Scientist: A tryptophan sits among several aspartates at this site on the target, a LysM domain-containing protein from Nectriaceae.

The target sequence is MHTSCSSGIVTSTPTQTGMVTGCKYFYQVHGGDGCWDIAHDNNINLDDFYKWNPAVKTDCSGLQPDYNICIGI

The starting minibinder, 86 residues long, is SEEMIEIMLKFASKKARKPMRKFLEKMAKEAPEEFREVFKFFLKLKKAGISSNQIQDMFMYQVQKSGGNPKLMYNLFSKAVKEKLQ

Predicted complex (target, then binder):
Amino acid sequence: MHTSCSSGIVTSTPTQTGMVTGCKYFYQVHGGDGCWDIAHDNNINLDDFYKWNPAVKTDCSGLQPDYNICIGI
Amino acid sequence: SEEMIEIMLKFASKKARKPMRKFLEKMAKEAPEEFREVFKFFLKLKKAGISSNQIQDMFMYQVQKSGGNPKLMYNLFSKAVKEKLQ
């Protein structure tokens, strides 16, 4: 059983613009995170990661701490 | 060379070092001139203030896109660096 967001809670935690529709699993970015490391830790193909999170860019320059990113659909 | 590889690996996270080293050793052996140019690109990105995480992620993405082919990776990485620094 995977817990995504708390049921019925509207949070102030933002998502980045253009995140894929239908995302089911989210990760809140922390300082020092890297895109390769996030994808590696979650057993995700890096191409899929960037496809789900287009605002991050393929050089990971758009990764922002405290924002939610998609790690699964 | 081994010394250049160690310098580039200092930009990588602990998790990325093993796969990055494996590719860099292949590139240094199979495409030594392109390897030296990639080393120069790392230094150029560092001097431009690009973070270690971004340099690592640019490098590893182009390795994946190239399927591990040293000359193709060089072409993709050089293009990505030029676009980043333009």

How do they meet?

Colleague: Every structure and outcome here is predicted, with no binding measured. The binder's Ala16, Pro19 and Met60 lie against that tryptophan, Trp36, and its fourth helix supplies much of the remaining interface. Each step starts from the best design so far, and changes carry forward only if the result ranks better.

Scientist: The first step is E2N, in the binder's first helix, where Glu2 has no lasting contact with the target. What happens?

Colleague: It ranks better and is kept. Asn2 makes no lasting contact either, so the interface doesn't explain the gain.

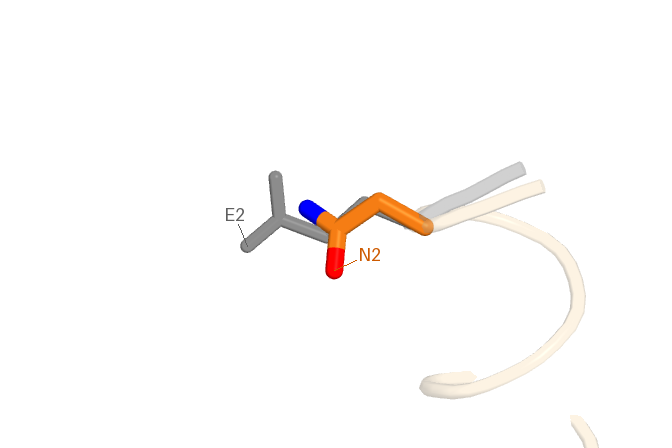
E2N, with no target residue near enough to draw; close-ups show the old side chain in gray, the new in orange and target residues in blue. Dashes in these pictures mark polar contacts in a single prediction; only those that persist from model to model count as bonds in the text.

Scientist: Next come K15Q, A16P and D57E together. In the second helix, Lys15 touches the target's His40 and forms a salt bridge with Asp41, while Ala16 meets Trp36. Asp57, in the fourth, hydrogen-bonds to the target backbone at Cys35 and Trp36 and rests against Cys35 and Cys60.

Colleague: The calculation strongly disfavors the set and finds no reliable placement for the binder. A lost charge, a proline in a helix or an overlong acid could each be responsible.

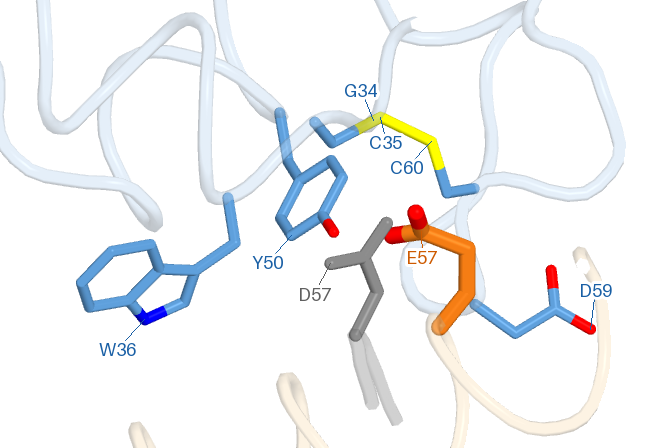
D57E with target Gly34, Cys35, Trp36, Tyr50, Asp59 and Cys60.

Scientist: What about I50V, Q64E and S78A? Of the old residues, only Gln64, in the fourth helix, steadily engages the target, hydrogen-bonding to its Asn45.

Colleague: That ranks better, and all three stay. Glu64 lies against the target's Asn45 and Leu46 and hydrogen-bonds to the backbone of Leu46 and Asp47, while the binder's Asp57 gains contact with Trp36. Val50 and Ala78 make no steady contact. Glu64 is the plausible cause, though this step can't isolate it.

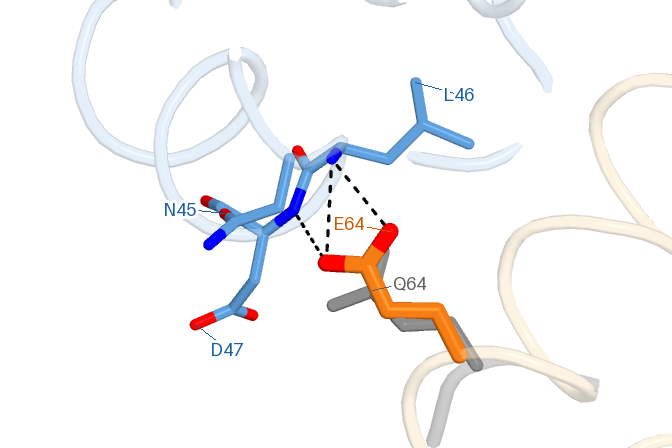
Q64E with target Asn45, Leu46 and Asp47.

Scientist: Gln54, also in the fourth helix, rests on the target's Ser61. How does Q54S fare?

Colleague: It is disfavored. Ser54 hydrogen-bonds to the backbone of the target's Asp59, but the binder's Asp57 no longer packs against Trp36. The new bond may not repay the packing that a longer side chain supports.

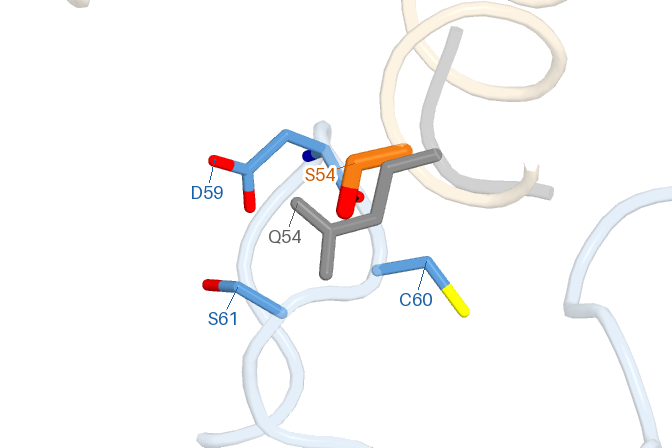
Q54S with target Asp59, Cys60 and Ser61.

Scientist: E64R replaces the glutamate that bonds to the target backbone at Leu46 and Asp47. What follows?

Colleague: The design ranks far worse, and its position on the target becomes uncertain. Those residues begin a target helix, where exposed backbone NH groups typically welcome a negative charge. A bulky, positive arginine probably suits them poorly.

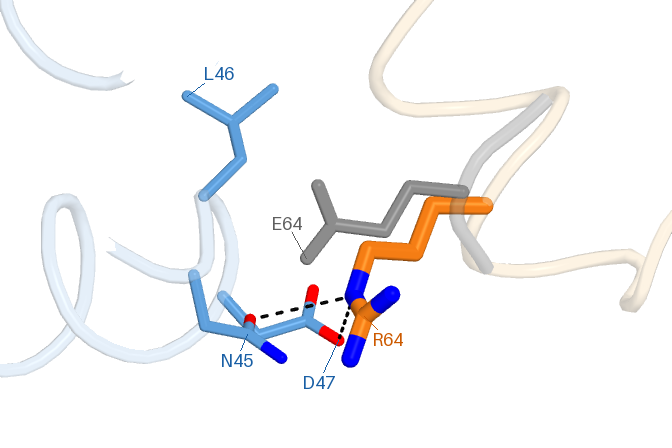
E64R with target Asn45, Leu46 and Asp47.

Scientist: And E64Q, turning that same backbone-bonded glutamate back into glutamine?

Colleague: It ranks worse. Gln64 recovers its hydrogen bond to the target's Asn45 but gives up the backbone bonds. Since Val50 and Ala78 remain, this isolates a benefit from Glu64, likely from its charge, as the two side chains are similar in size.

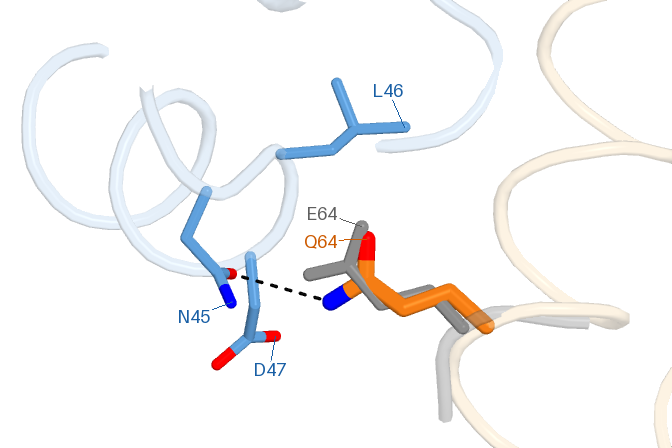
E64Q with target Asn45, Leu46 and Asp47.

Scientist: Ser13, in a binder loop, hydrogen-bonds to the target's Asp37. What does S13Y do?

Colleague: It is heavily disfavored, with no dependable model of the complex. Tyrosine also has a hydroxyl, but carries it beyond a large ring, probably too far out to take serine's place.

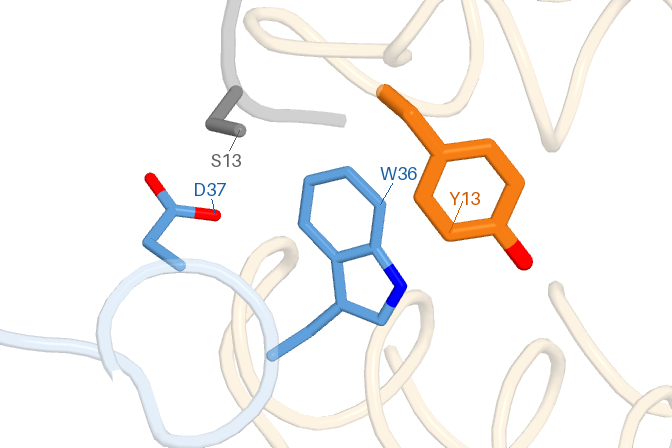
S13Y laid onto the earlier design's pose, with target Trp36 and Asp37.

Scientist: Then K15H. In the best design so far, Lys15 lies along the target's Trp36, His40 and Asp41, forming a salt bridge with the last.

Colleague: Histidine ranks far worse, leaving the binder without a clear placement. Shorter and mostly uncharged, it presumably can't replace lysine's pairing with Asp41.

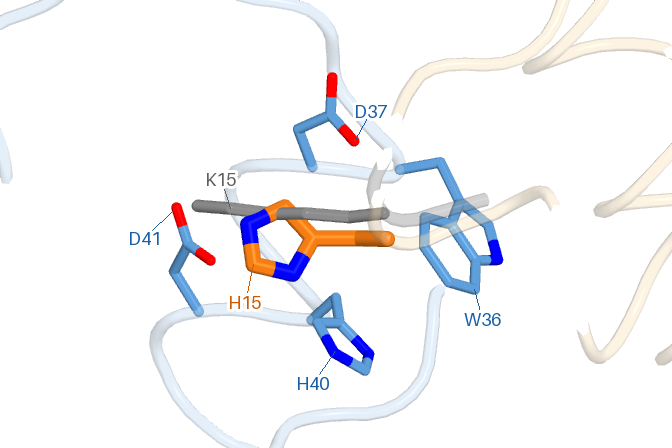
K15H with target Trp36, Asp37, His40 and Asp41.

Scientist: Now A16I, Q54I and Y61S. Ala16 touches the target's Trp36, and Gln54 its Ser61. Tyr61, in the fourth helix, covers the target's Leu46, Asp47, Tyr50 and Thr58 and hydrogen-bonds to Asp47.

Colleague: Together they are strongly disfavored, and no trustworthy arrangement emerges. Serine removes a broad aromatic surface, and either isoleucine might crowd its neighbors, but the effects can't be separated.

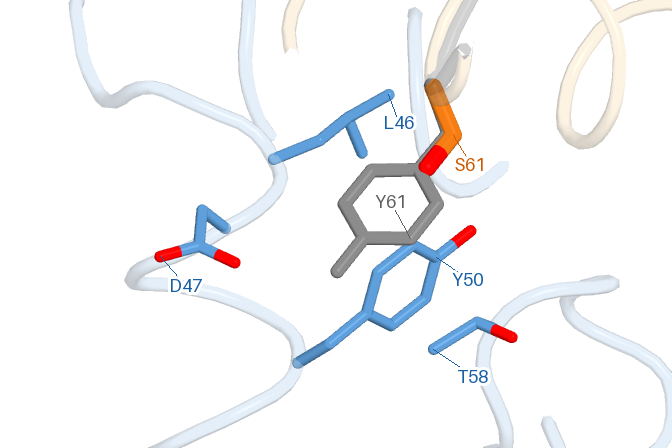
Y61S laid onto the earlier design's pose, with target Leu46, Asp47, Tyr50 and Thr58.

Scientist: How about A16Y, M60F and K84I? Ala16 and Met60 both meet the target's Trp36, and Lys84, in the fifth helix, forms a salt bridge with its Asp59.

Colleague: This combination ranks far worse, with the complex too uncertain to read. The added rings may overfill the space around Trp36, and isoleucine can't form a salt bridge. Any of the three could matter.

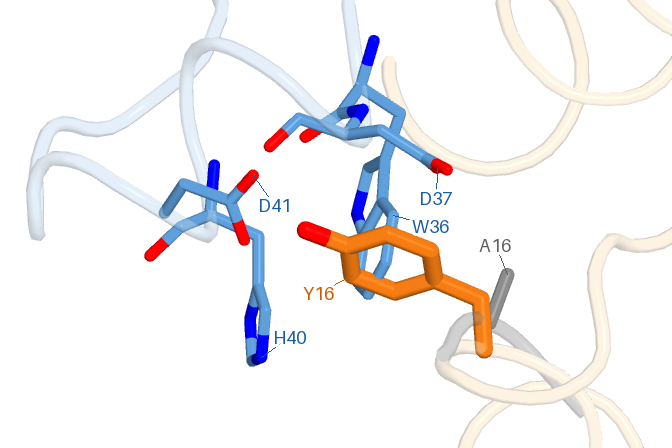
A16Y laid onto the earlier design's pose, with target Trp36, Asp37, His40 and Asp41.

Scientist: The next step combines A16I, Q56I and Y61F. Ala16 sits on the target's Trp36, while Gln56 and Tyr61 hydrogen-bond from the fourth helix to its Asp37 and Asp47, respectively.

Colleague: The calculation disfavors it by a wide margin and can't place the binder reliably. Neither Ile56 nor Phe61 can donate those hydrogen bonds. Every set that replaces Ala16 has fared badly, which hints at tight space there, but none changes it alone.

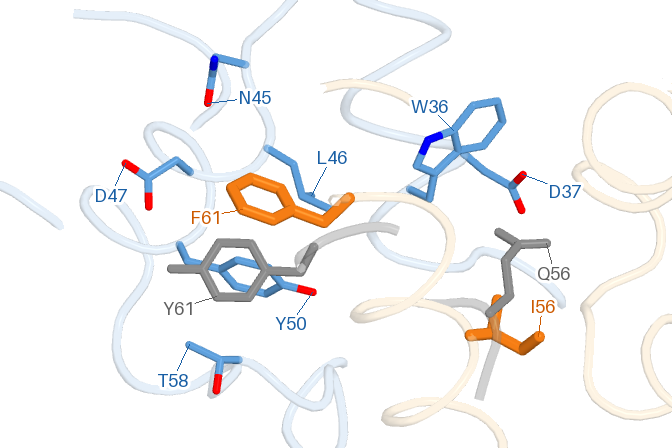
Y61F and Q56I with target Trp36, Asp37, Asn45, Leu46, Asp47, Tyr50 and Thr58.

Scientist: What of E64D, a shorter acid where glutamate reaches the target backbone at Leu46 and Asp47?

Colleague: It ranks worse. Asp64 only grazes the target's Asn45 and Asp47, and the binder's Asp57 loses its packing against Trp36. Charge alone seems insufficient without glutamate's reach.

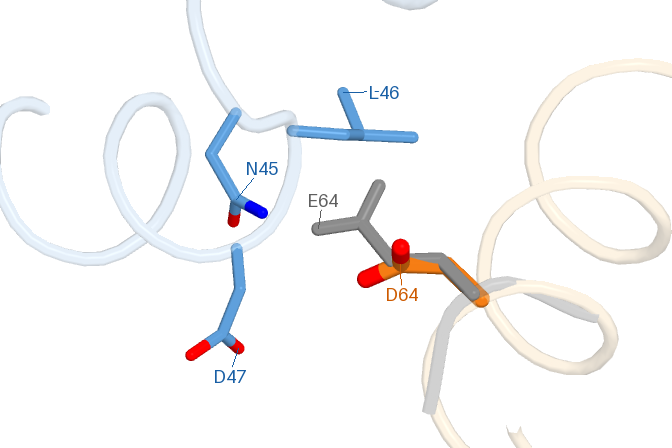
E64D with target Asn45, Leu46 and Asp47.

Scientist: Met60 leans on the target's Trp36 from the fourth helix. How does M60V compare?

Colleague: It is strongly disfavored. Val60 still touches Trp36, but the binder loses Asp57's packing there, Gln56's hydrogen bond to the target's Asp37, and Glu64's to the Asp47 backbone. A short, branched side chain may alter how the whole helix sits.

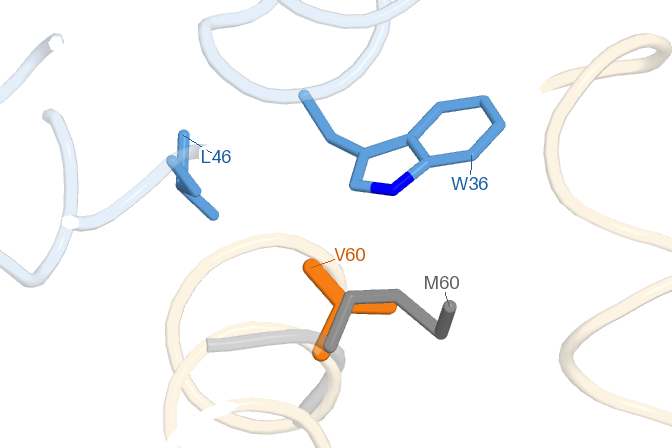
M60V with target Trp36 and Leu46.

Scientist: And Y61E, at the tyrosine that spans the target's Leu46, Tyr50 and Thr58 and bonds to its Asp47?

Colleague: That ranks far worse, with no credible docked arrangement. As with the earlier serine, the ring is gone, and here a negative charge would also land near the target's Asp47 and Asp59, probably repelling them.

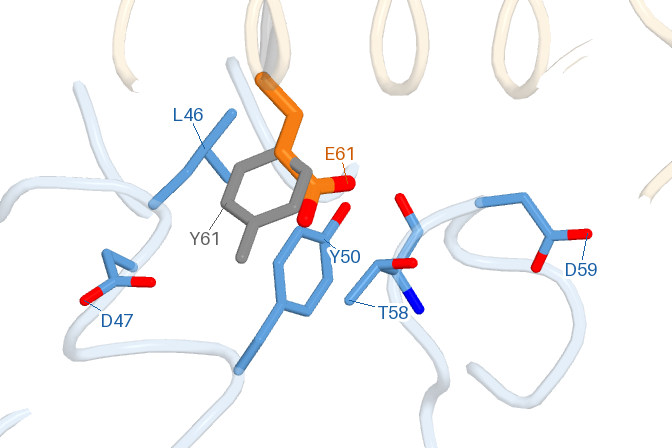
Y61E laid onto the earlier design's pose, with target Leu46, Asp47, Tyr50, Thr58 and Asp59.

Scientist: Asn53, in the fourth helix, hydrogen-bonds to the backbone of the target's Gly32. What does N53T do?

Colleague: The calculation favors it, so it joins the best design so far. Thr53 merely brushes the target's Asp33 and Gly34. The binder's Asp57 stops packing against Trp36 and sits near the target's Asp37, a like charge. These contacts don't account for the improvement.

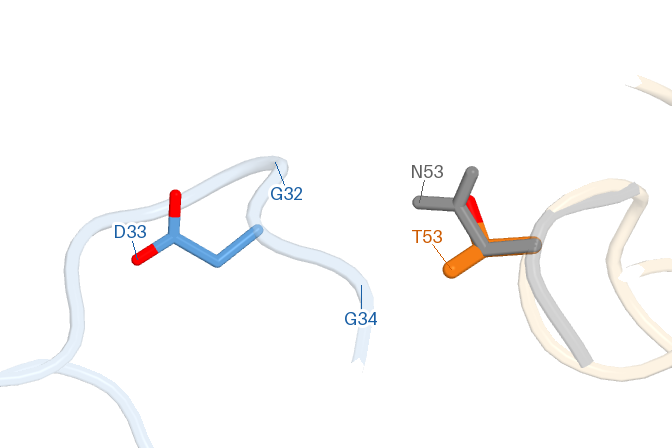
N53T with target Gly32, Asp33 and Gly34.

Scientist: With Thr53 in place, M60V comes up again, replacing the methionine against the target's Trp36.

Colleague: Once more it ranks far worse. Valine keeps the Trp36 contact, and the binder's Asp57 is no longer close to the target's Asp37, but Gln56 again loses its bond to that aspartate. The repeat suggests that methionine helps position its neighbors.

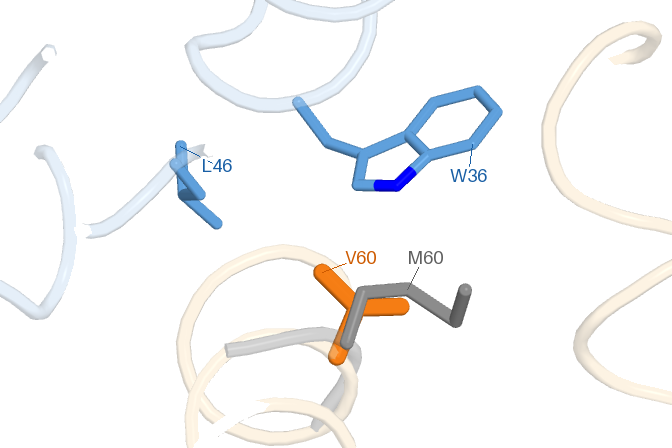
M60V with target Trp36 and Leu46.

Scientist: What about S13A, at the loop serine that hydrogen-bonds to the target's Asp37?

Colleague: Alanine is heavily disfavored. It has no stable target contact, and Glu64 loses its bond to the target's Asp47 backbone, although Lys15 gains contact with Trp36 and Asp37. Taken with tyrosine, this suggests that position 13 needs a hydroxyl on a small side chain.

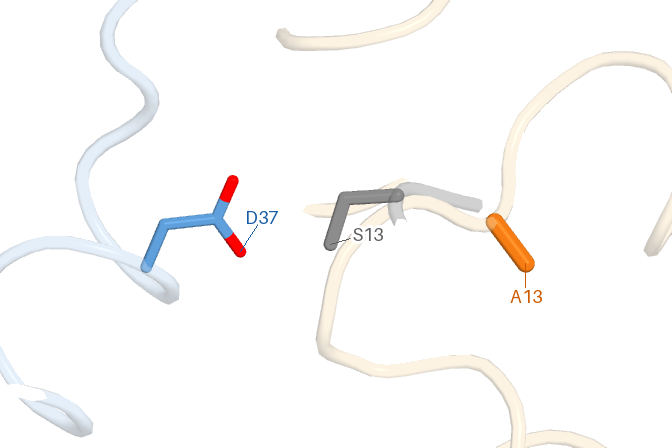
S13A with target Asp37.

Scientist: And Q54K, where glutamine rests against the target's Ser61?

Colleague: It ranks far worse. Lys54 touches the target's Cys60 and Ser61, and Asp57 gains contact with its Gly34. However, Glu64 loses its bond to the target's Asp47 backbone, and Lys84 its packing against Asp59. Like serine here, lysine seems to gain a local contact while disturbing others.

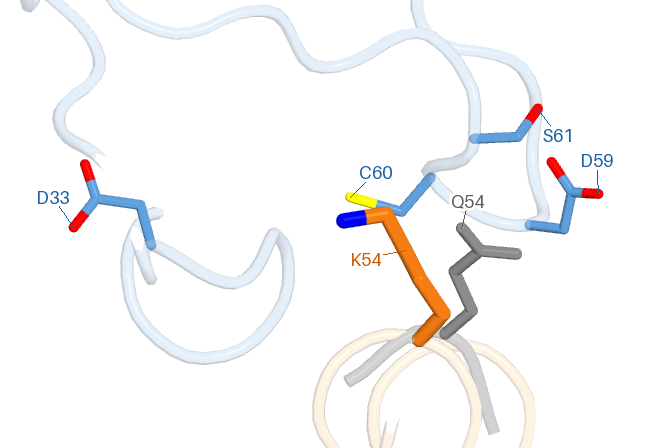
Q54K with target Asp33, Asp59, Cys60 and Ser61.

Scientist: Which design is best overall?

Colleague: The one carrying E2N, I50V, N53T, Q64E and S78A. It ranks far better than the start, and its interface is predicted with confidence.

Its sequence is SNEMIEIMLKFASKKARKPMRKFLEKMAKEAPEEFREVFKFFLKLKKAGVSSTQIQDMFMYQVEKSGGNPKLMYNLFAKAVKEKLQ

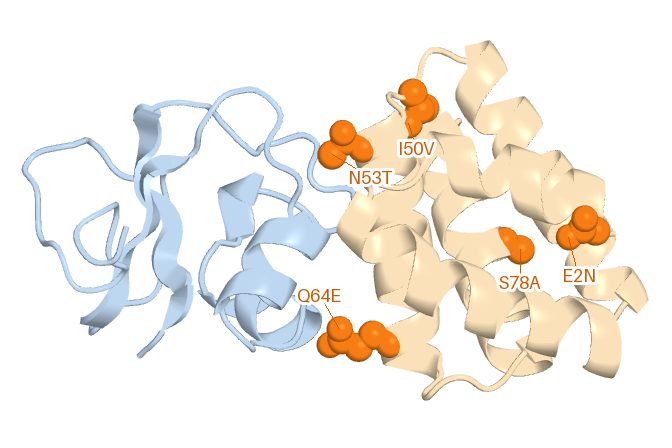
The whole final complex, with the target in pale blue, the binder in pale orange and side chains that differ from the start as orange spheres.

Scientist: So what does this target want from a binder?

Colleague: The predictions favor nonpolar packing around the target's Trp36, from Ala16, Pro19 and a long, flexible Met60. They also favor partners for its aspartates: a small hydroxyl at Ser13 and an amide at Gln56 for Asp37, positive Lys15 for Asp41, Lys84 for Asp59, and Tyr61 for Asp47, with its ring over Leu46 and Tyr50. Binder acids suit places where they meet the target's backbone, as Asp57 and Glu64 do, and position 64 calls for both charge and length. The case for Ala16, Gln56, Asp57 and Lys84 is less direct, since they change only alongside other residues, and Pro19 never changes.

The calculation disfavors valine at binder position 60, histidine at 15, glutamate at 61, alanine or tyrosine at 13, and serine or lysine in place of Gln54. A new contact doesn't ensure a better ranking, so judge each change by its predicted effect across the whole interface.